# Minibinder variants against ZapA

The target is cell division protein ZapA from Bacillota.

Target sequence: MGGYRTMNTINRVRITINGVHYTISTSEPEEYVLGLAQELDEQIKGILEKNPSISFNDVMVLCAINYIDAYKRSEENADRMRTQISEYLEDAAKARIELDEVKRENAHLRRQLDGQEMKGQTKLDVK

Starting binder: MSDLFRAILEELQRHARRYLEILEDVERLAKAAGNKALEAKASANVQQARRRLSVINGLLRSS

Predicted structure:
């Protein structure tokens, strides 16, 4: 796939999960999809080893609950990171405003000092 | 595809979309913060989440 990545090419990838064949239409690489299918197949086998008489529908529900729980935990972690970065950026923006204010005051004070040196101590009316 | 299987896939799709949206926000914030290491990690997480959502979408289309 040299040089044509993300060109909306749809591949049909055949996978096998618990002995059942599926076909997935995807723009993702076949190797990636096969890796996901293998991971799911391994989870299913693990559940079947612990519960040999469980129905396939029940296995799928257990897998779904596990994935939903994993997504919820990941969402919470990502949310905390989003909040932390947002607070950091707010603090940095406040610090930048304060720095700019100090720079303006410094420039103002320097102009006053330069004006006093050039004009002497008591010259206040200047054009 | 059974009604149960489709319902499970649709629920996973909803969560995967929400997760991707949060990660995209993290990526934008990381870029604004200017931290190159954090930016790279955030972009990788976005790419991974996009790939997983794409597979779920493909399953729903194939069914």
């Amino acid at each position: 796939m040299g040089g044509y990545r993300t060109m909306n090419t749809i591949n049909r990838v055949r996978i096998t999960i618990n002995g059942v064949h599926y076909t997935i239409s995807t723009s993702e690489p076949e190797e990636y999809v096969l890796g996901l299918a293998q991971e799911l197949d391994e989870q299913i086998k693990g559940i079947l080893e612990k519960n040999p008489s469980i129905s396939f529908n029940d296995v799928m529900v257990l897998c779904a609950i596990n994935y939903i729980d994993a997504y919820k935990r990941s969402e919470e972690n990502a949310d905390r990171m989003r909040t932390q970065i947002s607070e950091y950026l707010e603090d940095a923006a406040k610090a930048r405003i304060e720095l700019d204010e100090v720079k303006r005051e410094n420039a103002h004070l320097r102009r006053q000092l330069d004006g006093q040196e050039m004009k002497g101590q008591t010259k206040l009316d200047v054009k | 595809m059974s009604d149960l299987f489709r319902a499970i896939l649709e629920e996973l799709q909803r969560h995967a979309r929400r997760y991707l949206e949060i990660l995209e926000d993290v990526e934008r914030l990381a870029k604004a913060a200017g931290n190159k290491a954090l930016e790279a990690k955030a972009s990788a997480n976005v790419q991974q989440a996009r790939r997983r959502l794409s597979v779920i979408n493909g399953l729903l289309r194939s069914s």

All structures and binding effects here are computed rather than measured, and may be mistaken.

## Asp25Gln/Ile56Val/Ser62Gly

With Asp25Gln/Ile56Val/Ser62Gly in the binder, predicted affinity falls far below that of the starting design. Asp25, in the first helix, forms a salt bridge with target Arg82, which neutral Gln25 only grazes. Binder Ile22 also loses that arginine. In the second helix, Val56 gives up a faint contact with target Tyr71, and Gly62 loses the serine's hydrogen bonding to the backbone of target Thr23 and Ser25. Any of these losses could contribute.

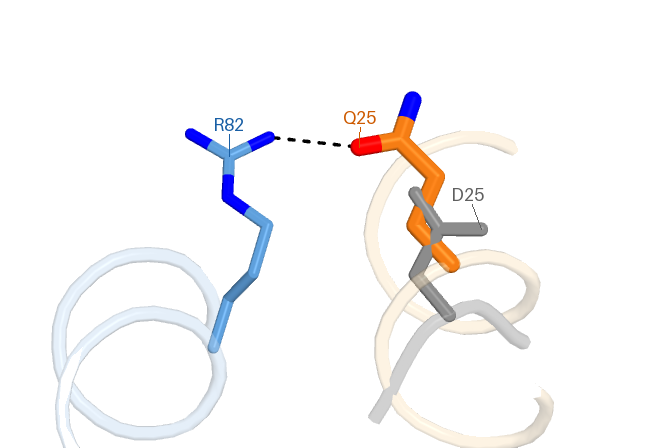
Asp25Gln beside target Arg82, with the old side chain gray, the new one orange and target residues blue. Dashes in these pictures mark polar contacts in a single prediction; the text follows the consensus of the predictions, so the two can differ.

## Arg18Tyr/Leu59Glu

Arg18Tyr/Leu59Glu is predicted to bind much worse than the starting design, and no reliable bound arrangement emerges. Tyrosine cannot reproduce the salt bridge from Arg18 to target Glu75, while glutamate puts a charge where Leu59 rests against hydrophobic target Ile24.

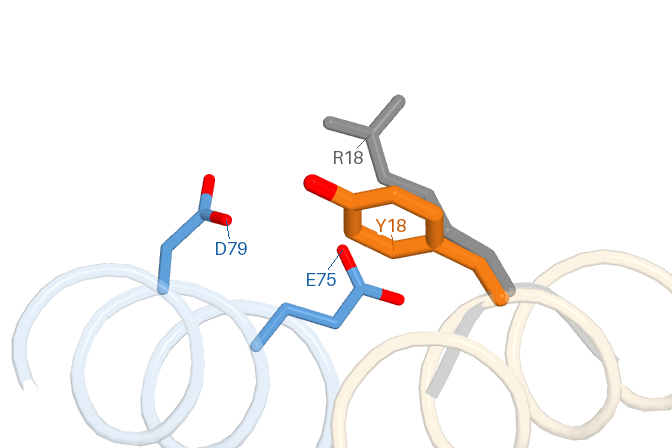
Arg18Tyr laid onto the earlier design's pose, near target Glu75 and Asp79.

## Tyr19Gly/Leu29Val/Arg52Lys

Tyr19Gly/Leu29Val/Arg52Lys comes out far behind in the prediction, with its placement on the target uncertain. Glycine removes a ring that lies against target Tyr71, Ser74 and Glu75, and may loosen the first helix. Valine shortens the side chain that reaches target Arg82, Ile85 and Leu89. Lys52 keeps the charge of an arginine that only brushes target Tyr32 and Tyr71.

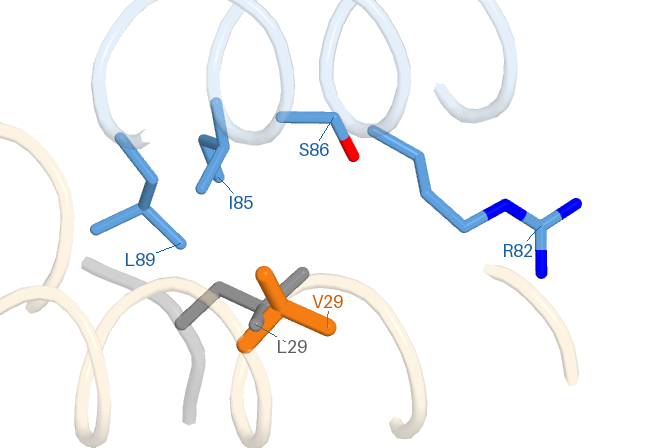
Leu29Val with target Arg82, Ile85, Ser86 and Leu89.

## Gln48Phe/Arg51Asn

Gln48Phe/Arg51Asn is predicted to be severely damaging. Arg51, in the second helix, contacts target Tyr32 and forms a salt bridge with target Glu28, though it also sits near the like charge of target Arg5. Asparagine is shorter and neutral, and Phe48 adds bulk where glutamine just reaches target Tyr32. The modelled complex is too uncertain to show new contacts.

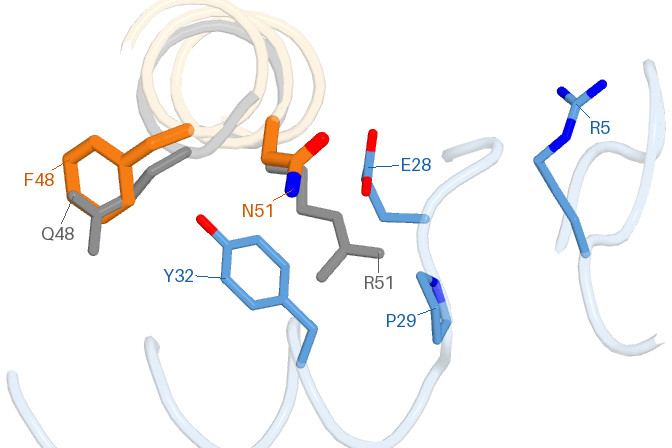
Arg51Asn and Gln48Phe near target Arg5, Glu28, Pro29 and Tyr32.

## Arg18Tyr/Asp25Gln/Ala33Arg

Predicted affinity drops sharply for Arg18Tyr/Asp25Gln/Ala33Arg, which finds no dependable docking position. The first helix gives up the charges that pair with target Glu75 and Arg82, a plausible cause. A long, charged side chain also replaces the small Ala33 against target Tyr88.

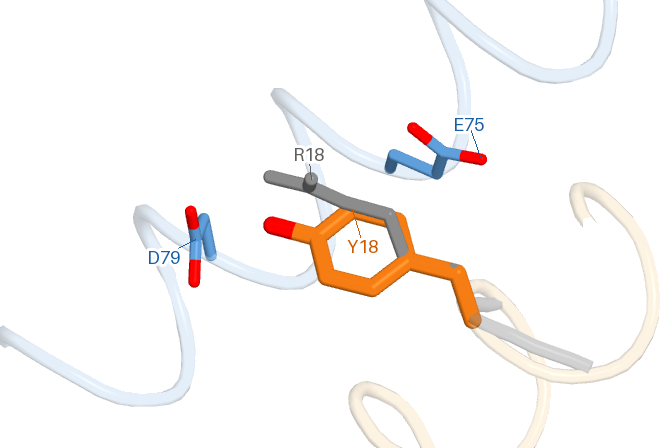
Arg18Tyr superimposed on the earlier design's pose, with target Glu75 and Asp79.

## Leu12Ser/Leu29Met/Gln48Thr

Leu12Ser/Leu29Met/Gln48Thr is predicted to bind far worse, and how it would sit is unresolved. Small, polar serine probably cannot cover target Tyr67 as Leu12 does. Met29 stays hydrophobic but changes the shape offered to target Ile85 and Leu89, while Thr48 alters a marginal contact with target Tyr32.

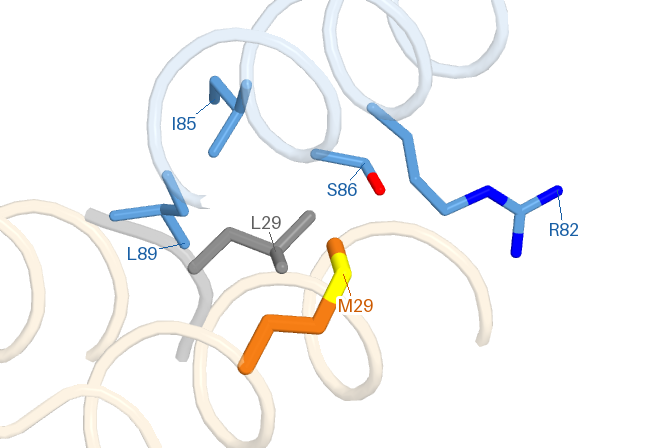
Leu29Met beside target Arg82, Ile85, Ser86 and Leu89.

## Ala30Gln/Val55Lys/Leu59Ile

The prediction puts Ala30Gln/Val55Lys/Leu59Ile far behind, without a trustworthy bound structure. Val55 nestles against target Tyr32 and Leu36, a hydrophobic patch likely to disfavor lysine's charge. Gln30 enlarges a residue close to target Ile85, and Ile59 shifts the branching next to target Ile24, so the cause remains open.

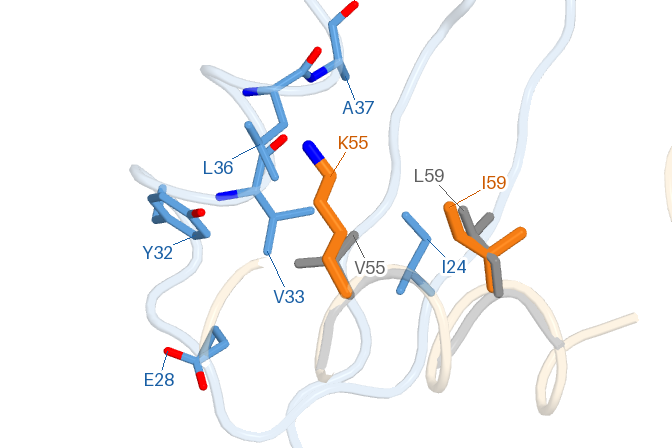
Val55Lys and Leu59Ile laid onto the earlier design's pose, around target Ile24, Glu28, Tyr32 and Leu36.

## Phe5Leu/Leu38Val

Phe5Leu/Leu38Val is predicted to be tolerated, about level with the starting design. Leu5 keeps phenylalanine's contact with target Met60, suggesting that a ring is unnecessary there. Val38, in the second helix, no longer holds target Ile85, at little apparent cost. The replacements are not carried forward.

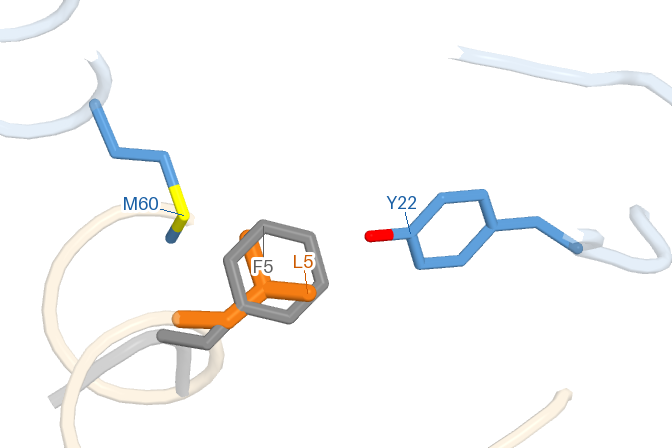
Phe5Leu with target Tyr22 and Met60.

## Ile22Val/Asp25Ala

Ile22Val/Asp25Ala lowers predicted affinity greatly. Val22 keeps target Glu75 and Ala78 but trades Arg82 for Asp79, and Ala25 loses the salt bridge to target Arg82. Elsewhere, binder His15 loses its hydrogen bond to target Glu75, and target Leu89 meets binder Ala33 instead of Leu29. As in the Asp25Gln/Ile56Val/Ser62Gly variant, a weaker hold on that arginine may matter.

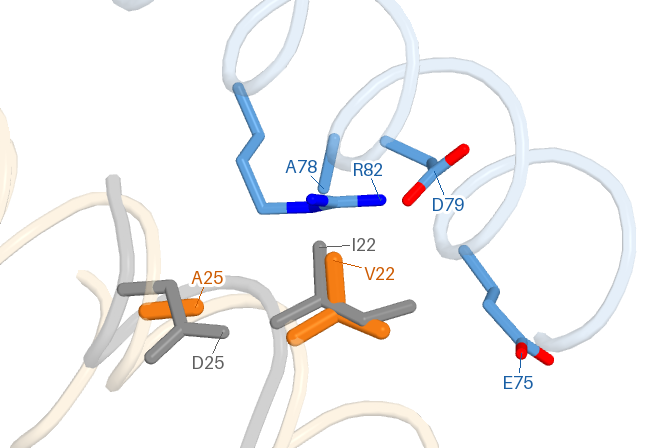
Ile22Val and Asp25Ala with target Glu75, Ala78, Asp79 and Arg82.

## Leu4Tyr/Arg51Ala/Leu59Met

Leu4Tyr/Arg51Ala/Leu59Met is predicted to be heavily damaging. Where Leu4 leans on target Asn57, tyrosine hydrogen-bonds to its backbone and reaches target Val61. Met59 retains target Ile24. Ala51 still touches target Glu28 and Tyr32 and removes the like charge near target Arg5, but it forfeits the salt bridge. That is the clearest loss, although no variant isolates it.

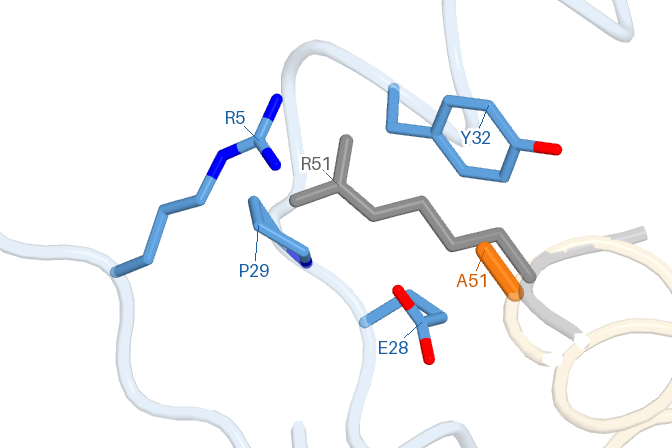
Arg51Ala near target Arg5, Glu28, Pro29 and Tyr32.

## Tyr19Pro/Ile22Met/Val55Glu

For Tyr19Pro/Ile22Met/Val55Glu, predicted affinity falls steeply and no convincing complex forms. Proline removes the ring beside target Tyr71 and tends to disrupt helices. Glu55 brings a charge to hydrophobic target Tyr32 and Leu36, and flexible Met22 replaces the isoleucine spanning target Glu75, Ala78 and Arg82.

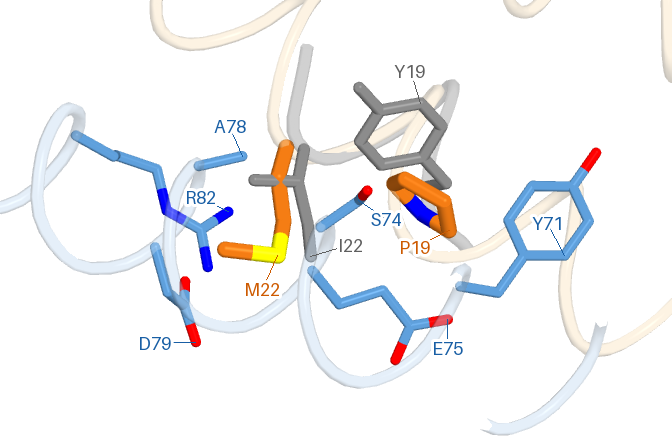
Ile22Met and Tyr19Pro placed on the earlier design's pose, along target Tyr71, Glu75, Ala78 and Arg82.

## Ala32Glu/Asn45Met

Ala32Glu/Asn45Met comes out ahead of the starting design in the prediction. Ala32, late in the first helix, only skims target Leu89, whereas glutamate lies against it, presumably through its hydrocarbon portion. Met45, in the second helix, reaches target Met81 where asparagine has no steady contact. Binder Leu23 also gains target Ala78, and binder Ala33 gains target Leu89. Broader nonpolar contact may explain the gain. Both replacements are carried forward in the new best design so far.

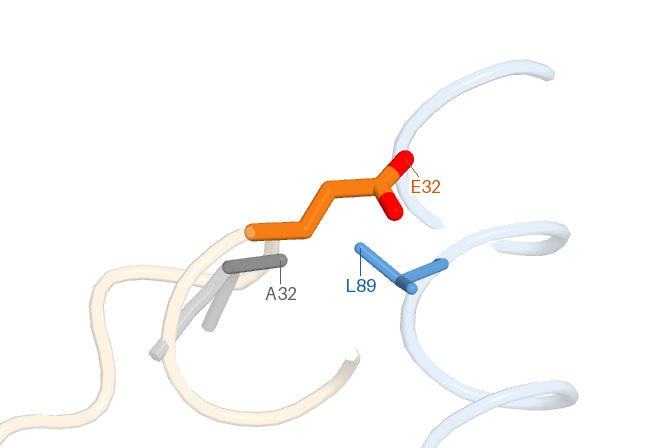
Ala32Glu beside target Leu89.

## Leu12Arg/Tyr19Asp

Leu12Arg/Tyr19Asp is predicted to bind much worse than the best design so far, and its orientation is unsettled. Arginine puts a charge where Leu12 meets target Tyr67 and Ile68. Aspartate removes the ring spanning target Tyr71, Ser74, Glu75 and Ala78, and may repel that glutamate.

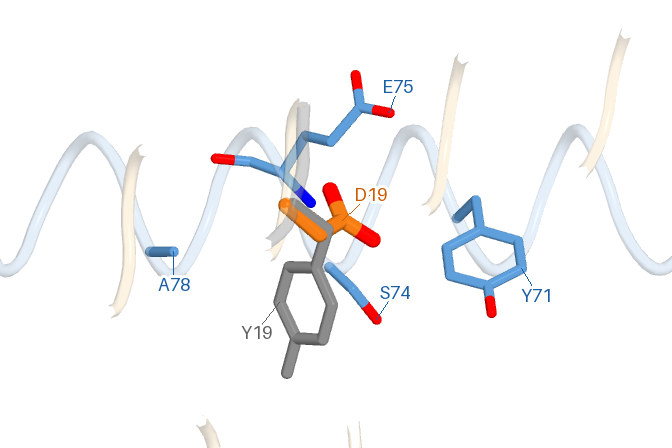
Tyr19Asp laid onto the earlier design's pose, facing target Tyr71, Ser74, Glu75 and Ala78.

## Asn35Asp/Arg52His

Asn35Asp/Arg52His leaves predicted affinity about unchanged. Binder position 35, in the loop, makes no steady target contact with either side chain. His52 brushes target Tyr32 and Tyr71 as arginine does, adding only a light touch on target Leu36. The best design so far stays as it is.

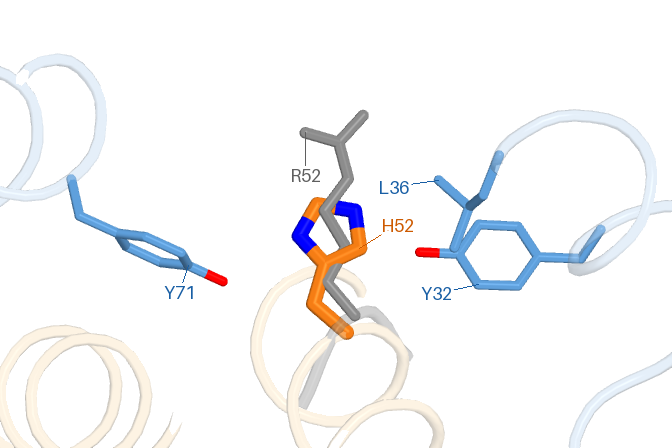
Arg52His with target Tyr32, Leu36 and Tyr71.

## Gln47Lys/Gln48Asp/Arg52His

Gln47Lys/Gln48Asp/Arg52His is predicted to be tolerated, roughly matching the best design so far, and is not adopted. Position 47 stays without a steady contact, and position 48 still grazes target Tyr32. His52 now settles against target Leu36 and Tyr71 and hydrogen-bonds to the latter. Binder Leu12 loses target Ile68, which might offset that gain.

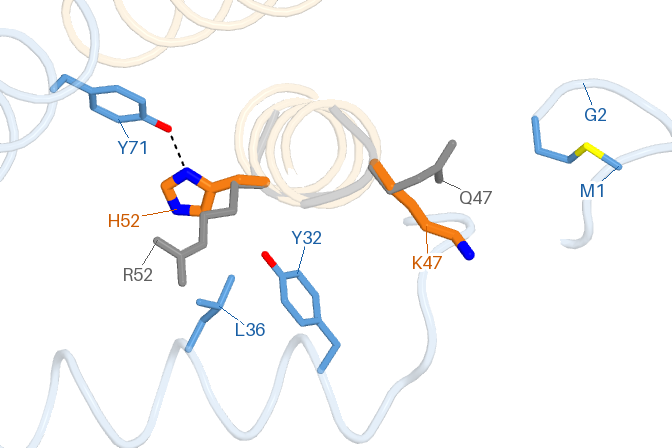
Arg52His and Gln47Lys with target Met1, Gly2, Tyr32, Leu36 and Tyr71.

## Ala16Met/Val26Leu/Arg51Phe

Ala16Met/Val26Leu/Arg51Phe falls far behind the best design so far in the prediction, with no clear binding mode. Larger side chains may crowd the spots where Ala16 meets target Tyr71 and Val26 meets target Met81 and Arg82. Phe51, like asparagine and alanine before it, cannot form the salt bridge to target Glu28.

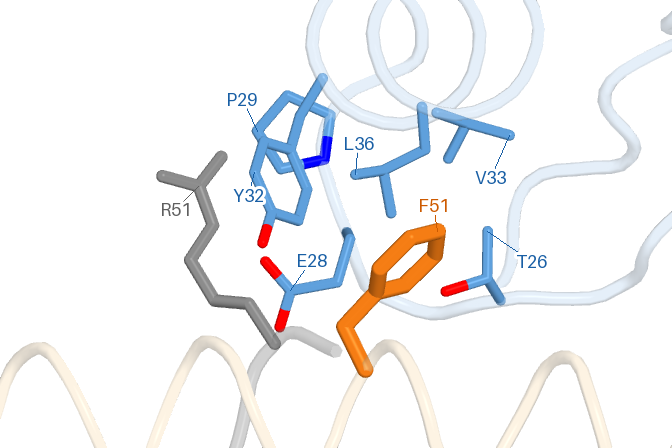
Arg51Phe among target Thr26, Glu28, Pro29, Tyr32, Val33 and Leu36.

## Phe5Met/Arg52His/Gly58Ala

Phe5Met/Arg52His/Gly58Ala is predicted to be advantageous over the best design so far. Met5 leaves target Met60 and only grazes Tyr22. His52 again lies against target Leu36 and Tyr71, hydrogen-bonding to the tyrosine, and binder Leu12 gains that same ring. Ala58 extends glycine's faint touch on target Ser25 to Ile24 and Thr26, and may steady the second helix. Since both earlier His52 variants come out level, histidine cannot take the credit alone. All three replacements join the best design so far.

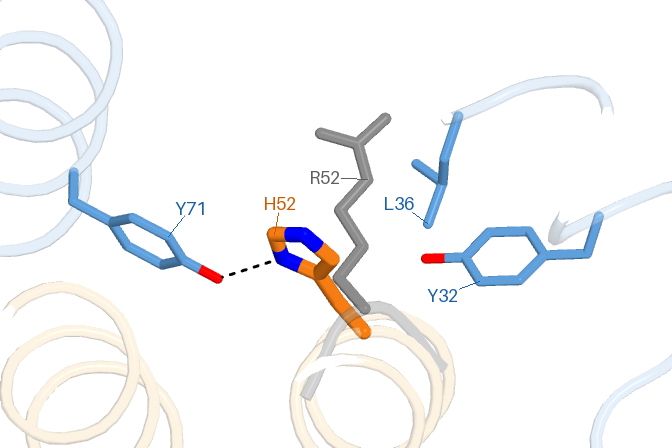
Arg52His beside target Tyr32, Leu36 and Tyr71.

## Ile8Glu/Leu59Gln

Predicted affinity falls far below the best design so far with Ile8Glu/Leu59Gln, which yields no credible placement. Ile8 lies against target Met60 and Ala64, and Leu59 against target Ile24. Polar side chains probably suit neither hydrophobic spot.

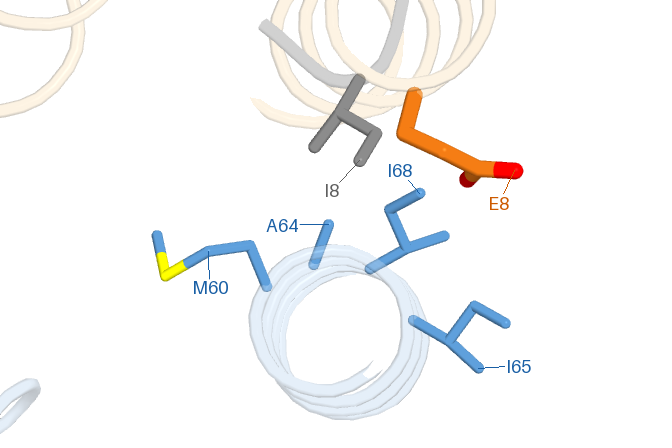
Ile8Glu with target Met60, Ala64, Ile65 and Ile68.

## Ile8Trp/Ile56Leu/Ala58Gly

Ile8Trp/Ile56Leu/Ala58Gly is predicted to bind far worse than the best design so far. Trp8 keeps target Ala64 but loses Met60. Binder Leu4 loses target Asn57 and Val61, and binder Ile22 loses target Glu75, perhaps because the bulky ring displaces the first helix. Leu56 drops a light contact with target Tyr71, and Gly58 is left grazing only target Ser25.

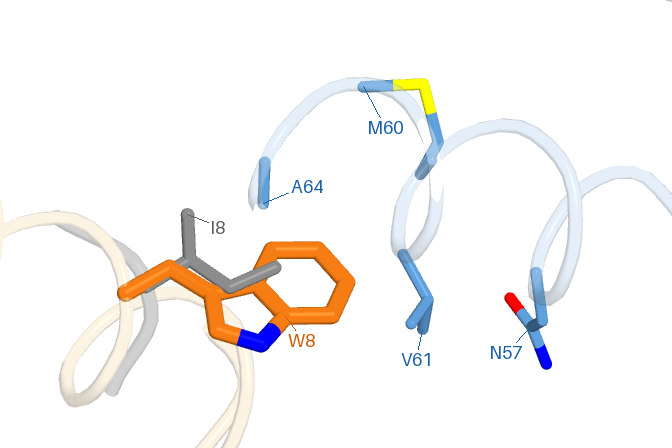
Ile8Trp near target Asn57, Met60, Val61 and Ala64.

## The final design and what ZapA favors

The best design overall carries Phe5Met/Ala32Glu/Asn45Met/Arg52His/Gly58Ala and is predicted to bind far better than the start. Its interface is modelled with confidence, although binder Met45 no longer shows a clear contact with target Met81.

Final binder: MSDLMRAILEELQRHARRYLEILEDVERLAKEAGNKALEAKASAMVQQARRHLSVINALLRSS

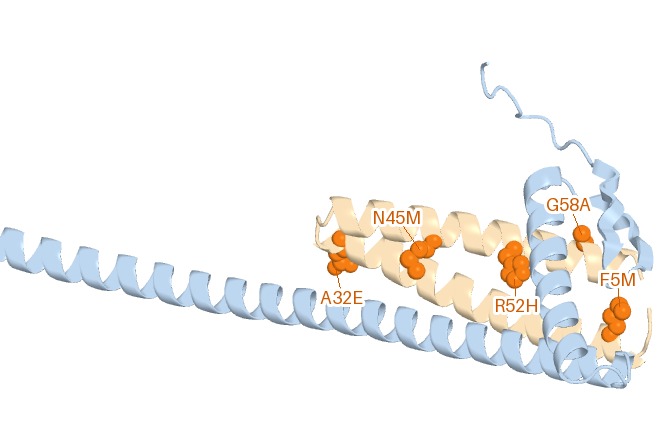
The whole final complex, with the target pale blue, the binder pale orange and side chains that differ from the start as orange spheres.

Every variant combines replacements, so preferences at single positions are inferences. Along the binder's first helix, the predictions favor medium-sized hydrophobic side chains: Ile8 against target Met60 and Ala64, Leu12 against target Tyr67 and Tyr71, Ile22 against target Ala78 and Arg82, and Leu29 against target Ile85 and Leu89. Between them, binder Tyr19 supplies a broad ring beside target Tyr71, and binder His15 hydrogen-bonds to target Glu75. In the second helix, nonpolar Val55 covers target Tyr32 and Leu36, and Leu59 covers target Ile24.

The predictions also favor keeping three salt bridges: binder Arg18 to target Glu75, binder Asp25 to target Arg82, and binder Arg51 to target Glu28. Every variant that removes one is predicted to bind much worse.

Predicted gains come with added contact around this core, from Glu32 with Met45 and from His52 and Ala58 with Met5. Binder positions 5, 35, 38, 47 and 48 appear able to accept some change. The predictions argue against charged or polar side chains at binder positions 8, 12, 55 and 59, removal of the ring at 19, and extra bulk at 8 and possibly at 16 and 26.